Nanobody design against a barstar family protein

The target is a barstar family protein from Intrasporangiaceae, and the sequence used may be one domain of it.

Target sequence: MTTVLGPDTEIAPLVRSLRADGRVDLVPAGIDKAETLARFGEALGFPDWYGLNYDAMFDCLLQHVHGVDGVVHLVWDGTAPLRAEHPDVYEMVLRILGDAEEEKPHLRVTVVDR

Starting nanobody: QVQLVESGGGLVQAGGSLRLSCAASERVQYADAVGWFRQAPGKEREFVAAIRISDGSTDYADSVKGRFTISRDNNKNTISLQMNSLKPEDTAVYYCAADFDSDDPTNVEYYKHWGQGTQVTVSS

Co-folded model of the target and the binder:
Amino acid sequence: MTTVLGPDTEIAPLVRSLRADGRVDLVPAGIDKAETLARFGEALGFPDWYGLNYDAMFDCLLQHVHGVDGVVHLVWDGTAPLRAEHPDVYEMVLRILGDAEEEKPHLRVTVVDR
Amino acid sequence: QVQLVESGGGLVQAGGSLRLSCAASERVQYADAVGWFRQAPGKEREFVAAIRISDGSTDYADSVKGRFTISRDNNKNTISLQMNSLKPEDTAVYYCAADFDSDDPTNVEYYKHWGQGTQVTVSS
Repeated sequence: MTTVLGPDTEIAPLVRSLRADGRVDLVPAGIDKAETLARFGEALGFPDWYGLNYDAMFDCLLQHVHGVDGVVHLVWDGTAPLRAEHPDVYEMVLRILGDAEEEKPHLRVTVVDR
Repeated sequence: QVQLVESGGGLVQAGGSLRLSCAASERVQYADAVGWFRQAPGKEREFVAAIRISDGSTDYADSVKGRFTISRDNNKNTISLQMNSLKPEDTAVYYCAADFDSDDPTNVEYYKHWGQGTQVTVSS
């Protein structure tokens, strides 16, 4: 179940807290679809064949966490401008992240709406 | 992984109605858009209607605006085209297609995934 945190969230304490029981991957939000997809690829080291589309993001995200021992915390930070300007992009990425959590129970997604 | 299967084609009298359905695999939920295109004999495939997956917004060709309605079933991967006030000029093979690559849902060149097509014939 994806957790959404409010604009007063301090990232450093959050990341420190999450690292206590798992790996933390921090992904800054983009301002639009293209930048957001690029930020996921850059932050998570997606392979060269990553096609910078939603379907490819889902596949690459599942591959990223496949076989990892222990909890993987993915923090998607700074989403408020994206949600305001491109709510369709925000909602689609949120759905992809939620679907990935359902498929990979050791993946836990936190969204920081700031 | 991406599969699209059209159904609902057939023969109908001018002025009648027909509802086409496109059964889409779950991966279509990550598409930018699903569209309906049509191709009459000897003609190029032309845009009919599209729906954006993310927000449900729609686009229509001028020739069908006000007569055709594209919709998506909330609980299923089904994209439907309600065709009212049909004309002999609407006679064609209708294709369902998915676009994963662009923000322009009306341009056939961005659609890389296609169904097999279903024949619609409108008699006078």

The site is mostly helical. It combines acidic residues (D55, D59, D88, E91, D99), basic K33 and R95, the nonpolar surfaces of Y54, F58, P87, M92 and I96, and a loop residue, N53. Numbering runs sequentially along each chain, without an antibody scheme, and every replacement is in the binder. All structures and binding outcomes here are computed, and none has been measured.

1. Y30F/I53T alters CDR1 and CDR2. Binder Y30 lies against target Y54, D55, F58 and I96 and hydrogen-bonds to D99, while binder I53 only grazes target M92. Predicted binding is greatly reduced. No reliable complex emerges, and either the missing hydroxyl or the more polar threonine could be responsible.

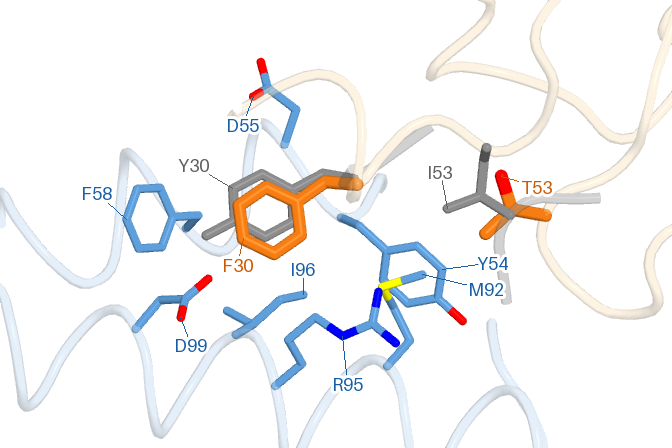
Y30F/I53T near target Y54, F58, M92 and D99, with old side chains gray, new ones orange and target residues blue. In every panel, a dashed line is a polar contact in that particular model; the text follows the consensus of the predictions, so the two can differ.

2. Y30F alone keeps the binder's ring against target Y54, F58 and I96 but removes the hydroxyl that bonds to D99. Predicted affinity is much lower, with no dependable pose. The starting design probably relies on that hydrogen bond to position CDR1.

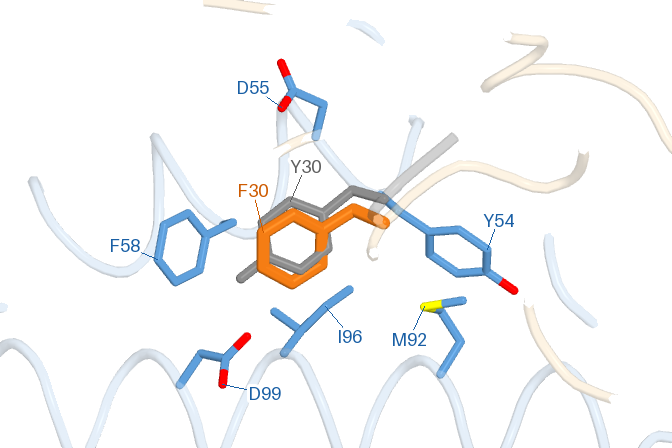
Y30F beside target Y54, F58, I96 and D99.

3. R27Y/Y30I replaces the binder's Y30 ring and its R27, which forms salt bridges with target D55 and D59 and hydrogen-bonds to the D55 backbone. The pair is predicted to be harmful, and its placement is uncertain. Tyrosine cannot supply arginine's charge, and isoleucine lacks both ring and hydroxyl, so both may contribute.

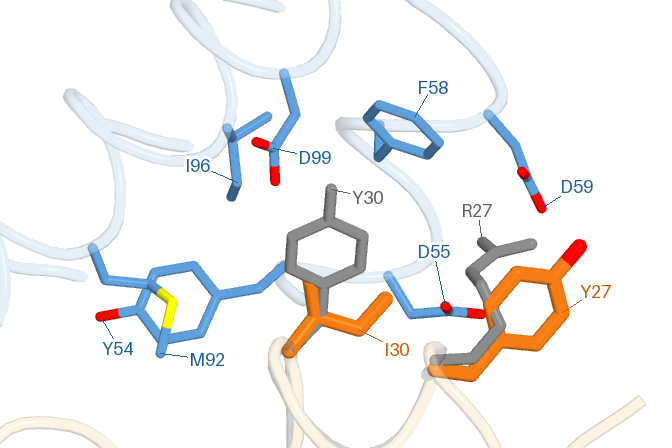
R27Y/Y30I laid onto the earlier pose, near target D55, F58, D59 and D99.

4. R27Y/D103E changes the arginine paired with target D55 and D59, along with a CDR3 aspartate that brushes target K33. Predicted binding is reduced, and the mutant has no convincing pose. Since D103E conserves charge at a marginal contact, the lost arginine is the likelier cause, though it is not isolated.

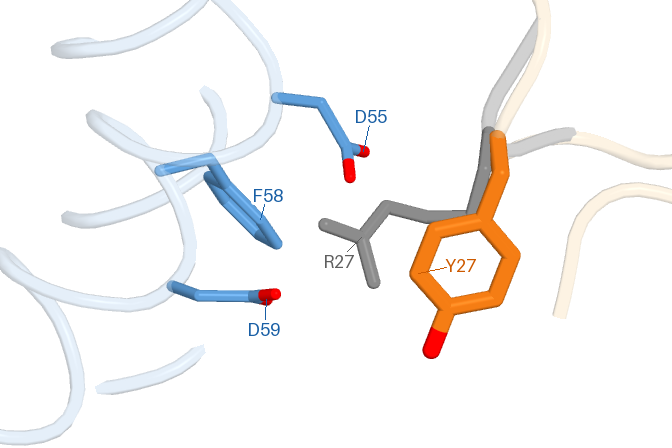
R27Y laid onto the earlier pose, beside target D55, F58 and D59.

5. Y30F/D103E removes the hydroxyl bonded to target D99 and lengthens the binder's acid near target K33. This is predicted to destabilize the complex severely. The pose is unresolved, as with Y30F alone, so glutamate offers no evident compensation.

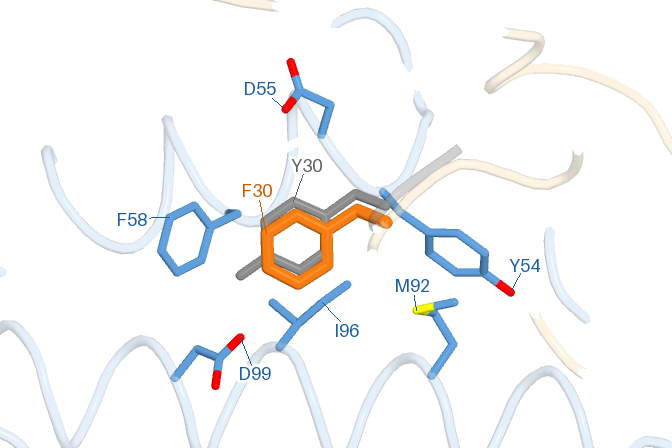
Y30F among target Y54, D55, F58 and D99.

6. D32E lengthens the CDR1 side chain that forms a salt bridge with target K33. Predicted binding is essentially unchanged. Glutamate keeps the bridge, presumably because the flexible lysine can meet either acid.

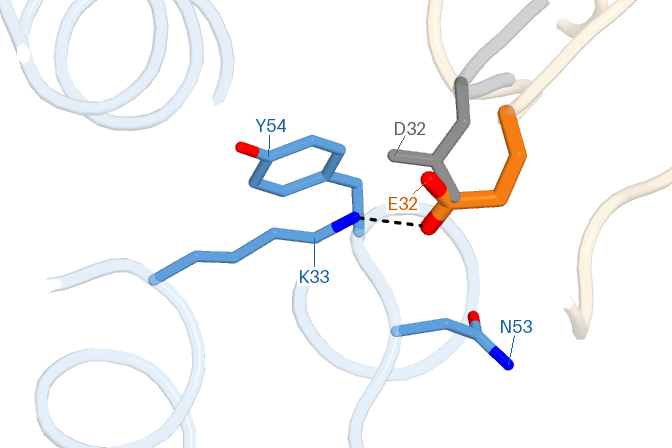
D32E beside target K33, N53 and Y54.

7. D101T/D103W replaces CDR3 aspartates that lightly touch target N53 and K33, respectively. Predicted affinity is far lower, with no trustworthy pose. Such faint contacts do not explain the loss, although the acids might support the loop's shape or complement the nearby lysine.

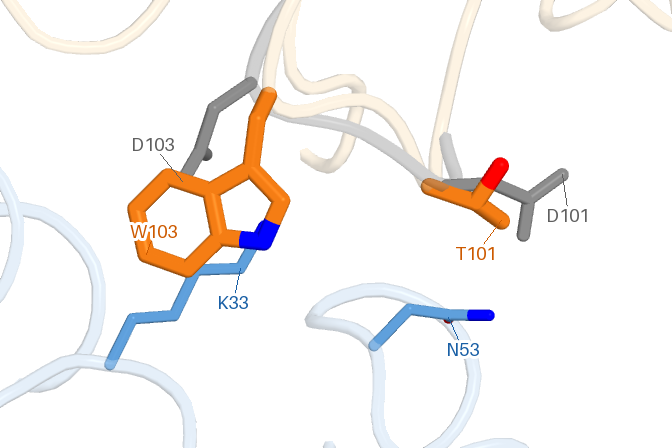
D101T/D103W laid onto the earlier pose, near target K33 and N53.

8. S54V replaces a CDR2 serine that rests on target D88 and hydrogen-bonds to it. The replacement is predicted to be harmless, with no clear gain. Valine leans on target M92 instead, and binder Q29 gains a backbone hydrogen bond with target R95. These contacts may offset the lost bond, but the starting design remains the best so far.

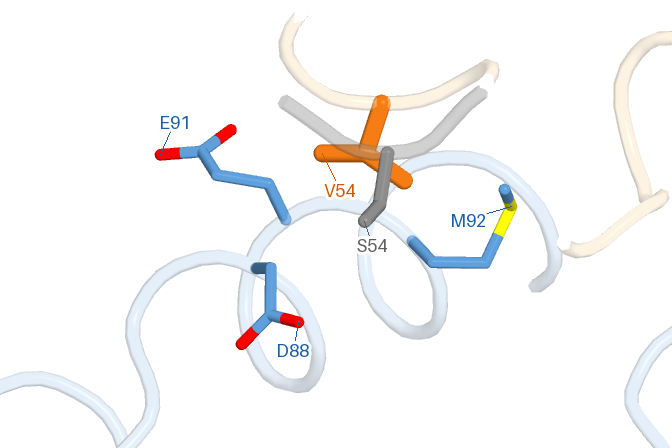
S54V near target D88, E91 and M92.

9. S54V/F100Y replaces that serine beside target D88 and adds a hydroxyl to binder F100, which sits against target D55. Predicted binding is improved, making this the best design so far, and both replacements are carried forward. Binder V54 contacts target D88 and M92, while Y100 covers target N53 and D55 and makes a backbone hydrogen bond with K33. Because S54V alone is neutral, the gain probably comes from tyrosine's better fit to this polar patch, alone or together with valine.

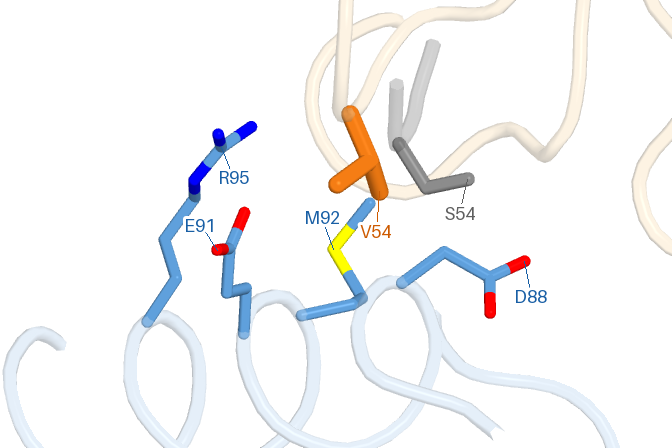
S54V facing target D88, E91, M92 and R95.

10. R27H/D32M changes the binder residues that form salt bridges with target D55 and D59 and with target K33, respectively. The combination is predicted to be very harmful and yields no credible pose. Histidine is short and mostly neutral, and methionine is uncharged, so charge pairing is probably lost at both positions.

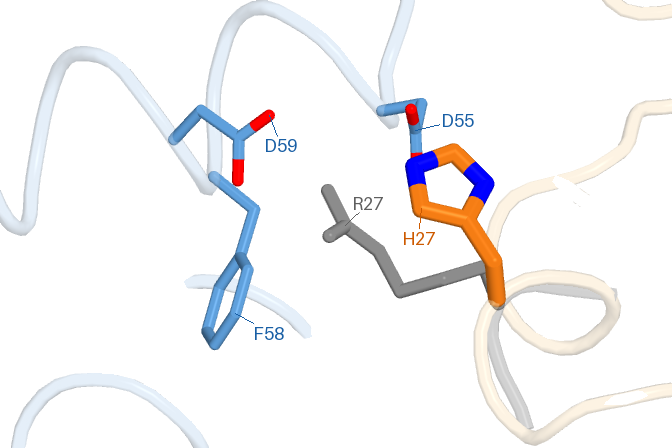
R27H laid onto the earlier pose, near target D55, F58 and D59.

11. R27Q/Y100G replaces the arginine that pairs with target D55 and D59 and the tyrosine lying on target N53 and D55. Predicted affinity is sharply lower, and the binder cannot be placed with confidence. Losing both a charge and a ring around target D55 is a plausible cause, but their shares cannot be separated.

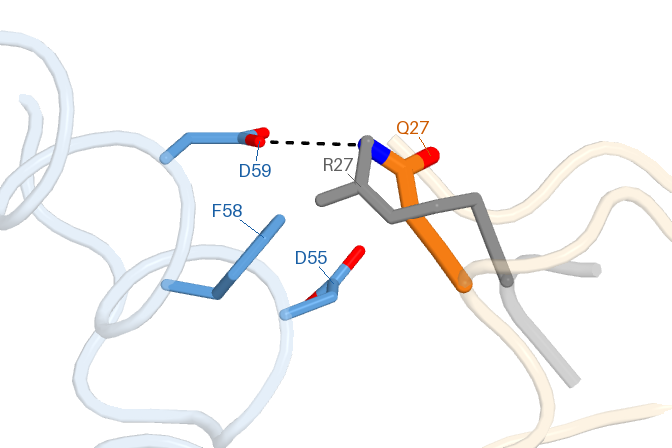
R27Q beside target D55, F58 and D59.

12. D55F replaces the binder's own D55, in CDR2, which has no consistent target contact and in the starting design lies near the like charge of target D88. It is predicted to stabilize the complex greatly and is kept in the best design so far. The ring settles against target P87, D88 and E91. It likely removes repulsion while covering the proline and the carbon stems of the acids, showing that an acidic patch can also offer a packing surface.

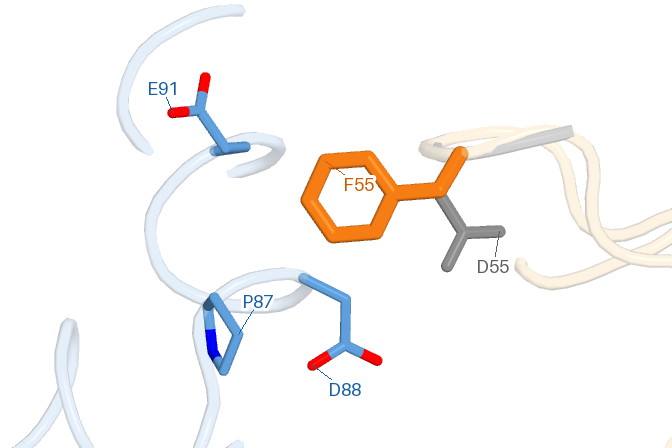
D55F beside target P87, D88 and E91.

13. Y30F/E109K removes the hydroxyl bonded to target D99 and reverses the charge of a CDR3 residue with no lasting target contact. Predicted binding is reduced. This time the pose holds: binder F30 still meets target Y54, D55, F58 and I96, and K109 makes no stable contact. The missing D99 bond may account for the cost, though an indirect effect of the lysine is possible.

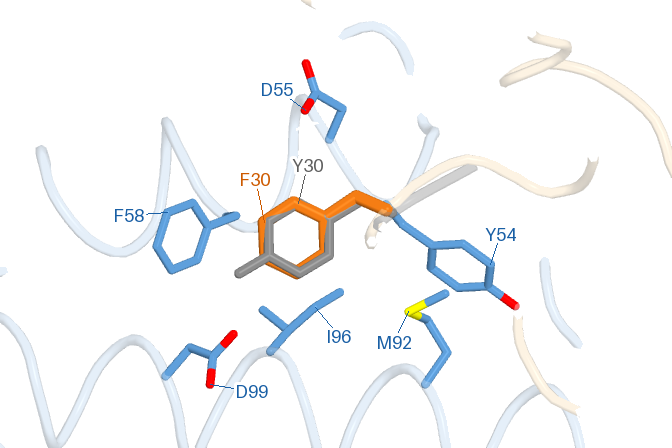
Y30F near target Y54, F58, I96 and D99.

14. Q29D/F55G changes binder Q29, which skims target M92, R95 and D99, and strips the ring from target P87, D88 and E91. Predicted affinity is much lower, leaving no well-defined complex. Glycine gives up the ring's packing, and the new aspartate may also repel target D99.

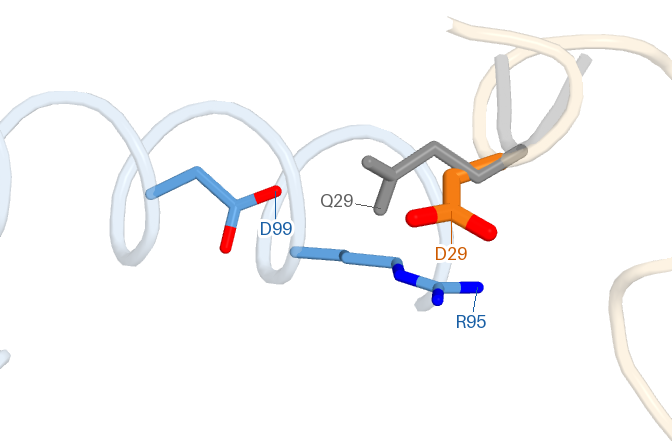
Q29D near target R95 and D99.

15. Y30R/Y100G replaces the binder tyrosines that lie on target Y54, F58 and I96 and on target N53 and D55, respectively. The mutant is predicted to be strongly destabilized, with no reliable pose. Arginine may suit the largely nonpolar patch poorly despite nearby D99, and glycine leaves no side chain to pack.

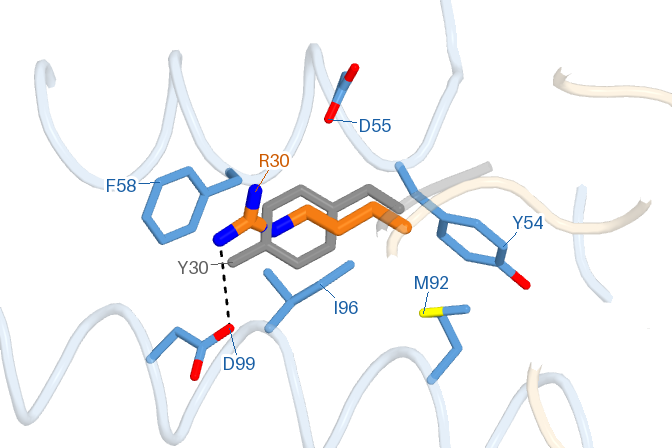
Y30R among target Y54, F58, I96 and D99.

16. V54L/D101S enlarges the binder valine on target D88 and M92 and shortens the reach of the acid that just meets target K33 and N53, turning it into a neutral serine. Predicted binding is greatly reduced. Leucine contacts target D88 and E91 but leaves M92, and serine only brushes K33. A poorer CDR2 fit or the lost CDR3 charge could matter, though these small contact shifts hardly explain so large a drop.

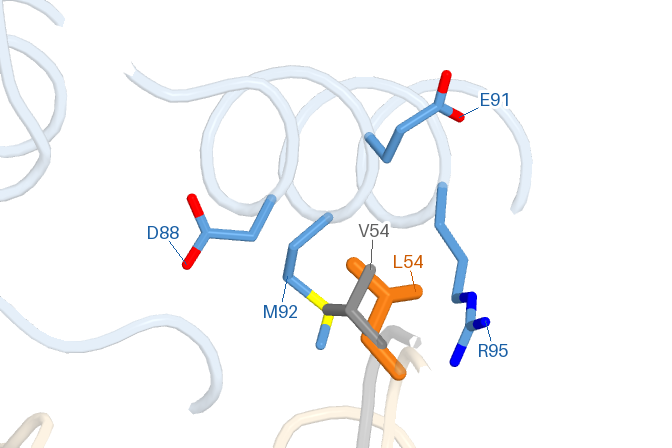
V54L near target D88, E91, M92 and R95.

17. I53L/V54I changes binder I53, at the fringe of target M92 and R95, and binder V54, on target D88 and M92. Together they are predicted to be very harmful. Binder L53 only grazes target R95, while I54 contacts target D88, E91 and M92. The contacts give no clear reason, but CDR2 may be sensitive to side-chain size and branching.

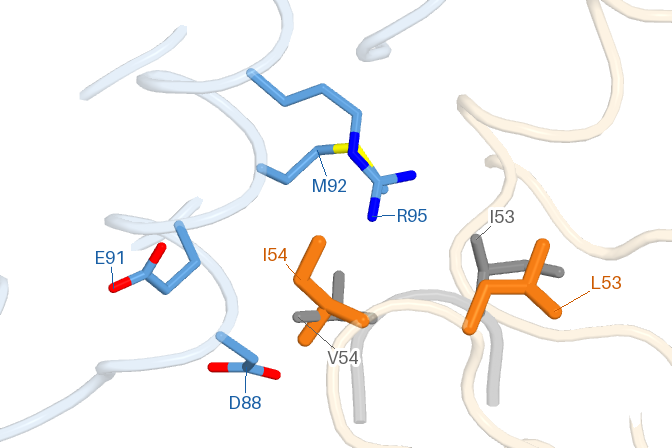
I53L/V54I beside target D88, E91, M92 and R95.

18. Q29R/Y30F replaces the glutamine loosely touching target M92, R95 and D99 and removes the neighboring hydroxyl bonded to D99. Predicted affinity is higher, and both replacements are kept. Binder R29 forms a salt bridge with target D99, F30 retains the ring's packing and also touches D99, and binder V54 gains a backbone hydrogen bond with target R95. Arginine plausibly takes over as the partner of D99, making the hydroxyl dispensable. Q29R is not tried alone, so whether F30 helps or is merely tolerated is unknown.

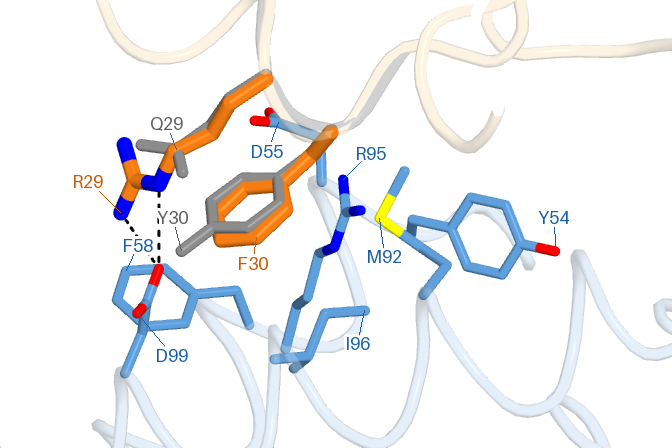
Q29R/Y30F near target Y54, F58, R95 and D99.

The best design overall is this last mutant, Q29R/Y30F/S54V/D55F/F100Y relative to the start. Its predicted binding is greatly improved over the starting design, and its modelled interface is confident.

Final nanobody: QVQLVESGGGLVQAGGSLRLSCAASERVRFADAVGWFRQAPGKEREFVAAIRIVFGSTDYADSVKGRFTISRDNNKNTISLQMNSLKPEDTAVYYCAADYDSDDPTNVEYYKHWGQGTQVTVSS

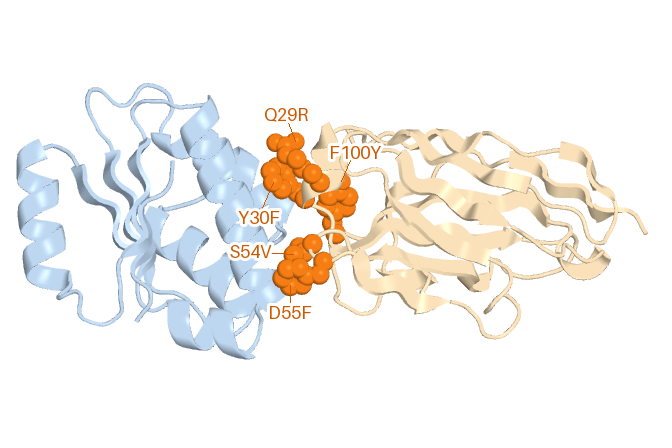
The final complex, with the target pale blue, the binder pale orange and side chains that differ from the start as orange spheres.

The predictions favor a CDR1 that combines charge pairing with aromatic packing: arginine at binder position 27 for target D55 and D59, a ring at 30 for target Y54, F58 and I96, and either acid at 32 for target K33. Target D99 appears to need a partner, supplied by the hydroxyl of binder Y30 or, in the best design, by R29. In CDR2 they favor a compact valine at 54 against target D88, E91 and M92, and phenylalanine at 55 against target P87, D88 and E91. In CDR3 they favor tyrosine at 100 over target N53 and D55.

The predictions argue against leaving target D99 unpaired or keeping an acid at binder position 55. They also disfavor replacing binder R27 or I53, putting an acid at 29, enlarging V54, reducing the rings at 55 or 100 to glycine, and removing the acids at 101 and 103, although each of these warnings rests on mutants with more than one replacement.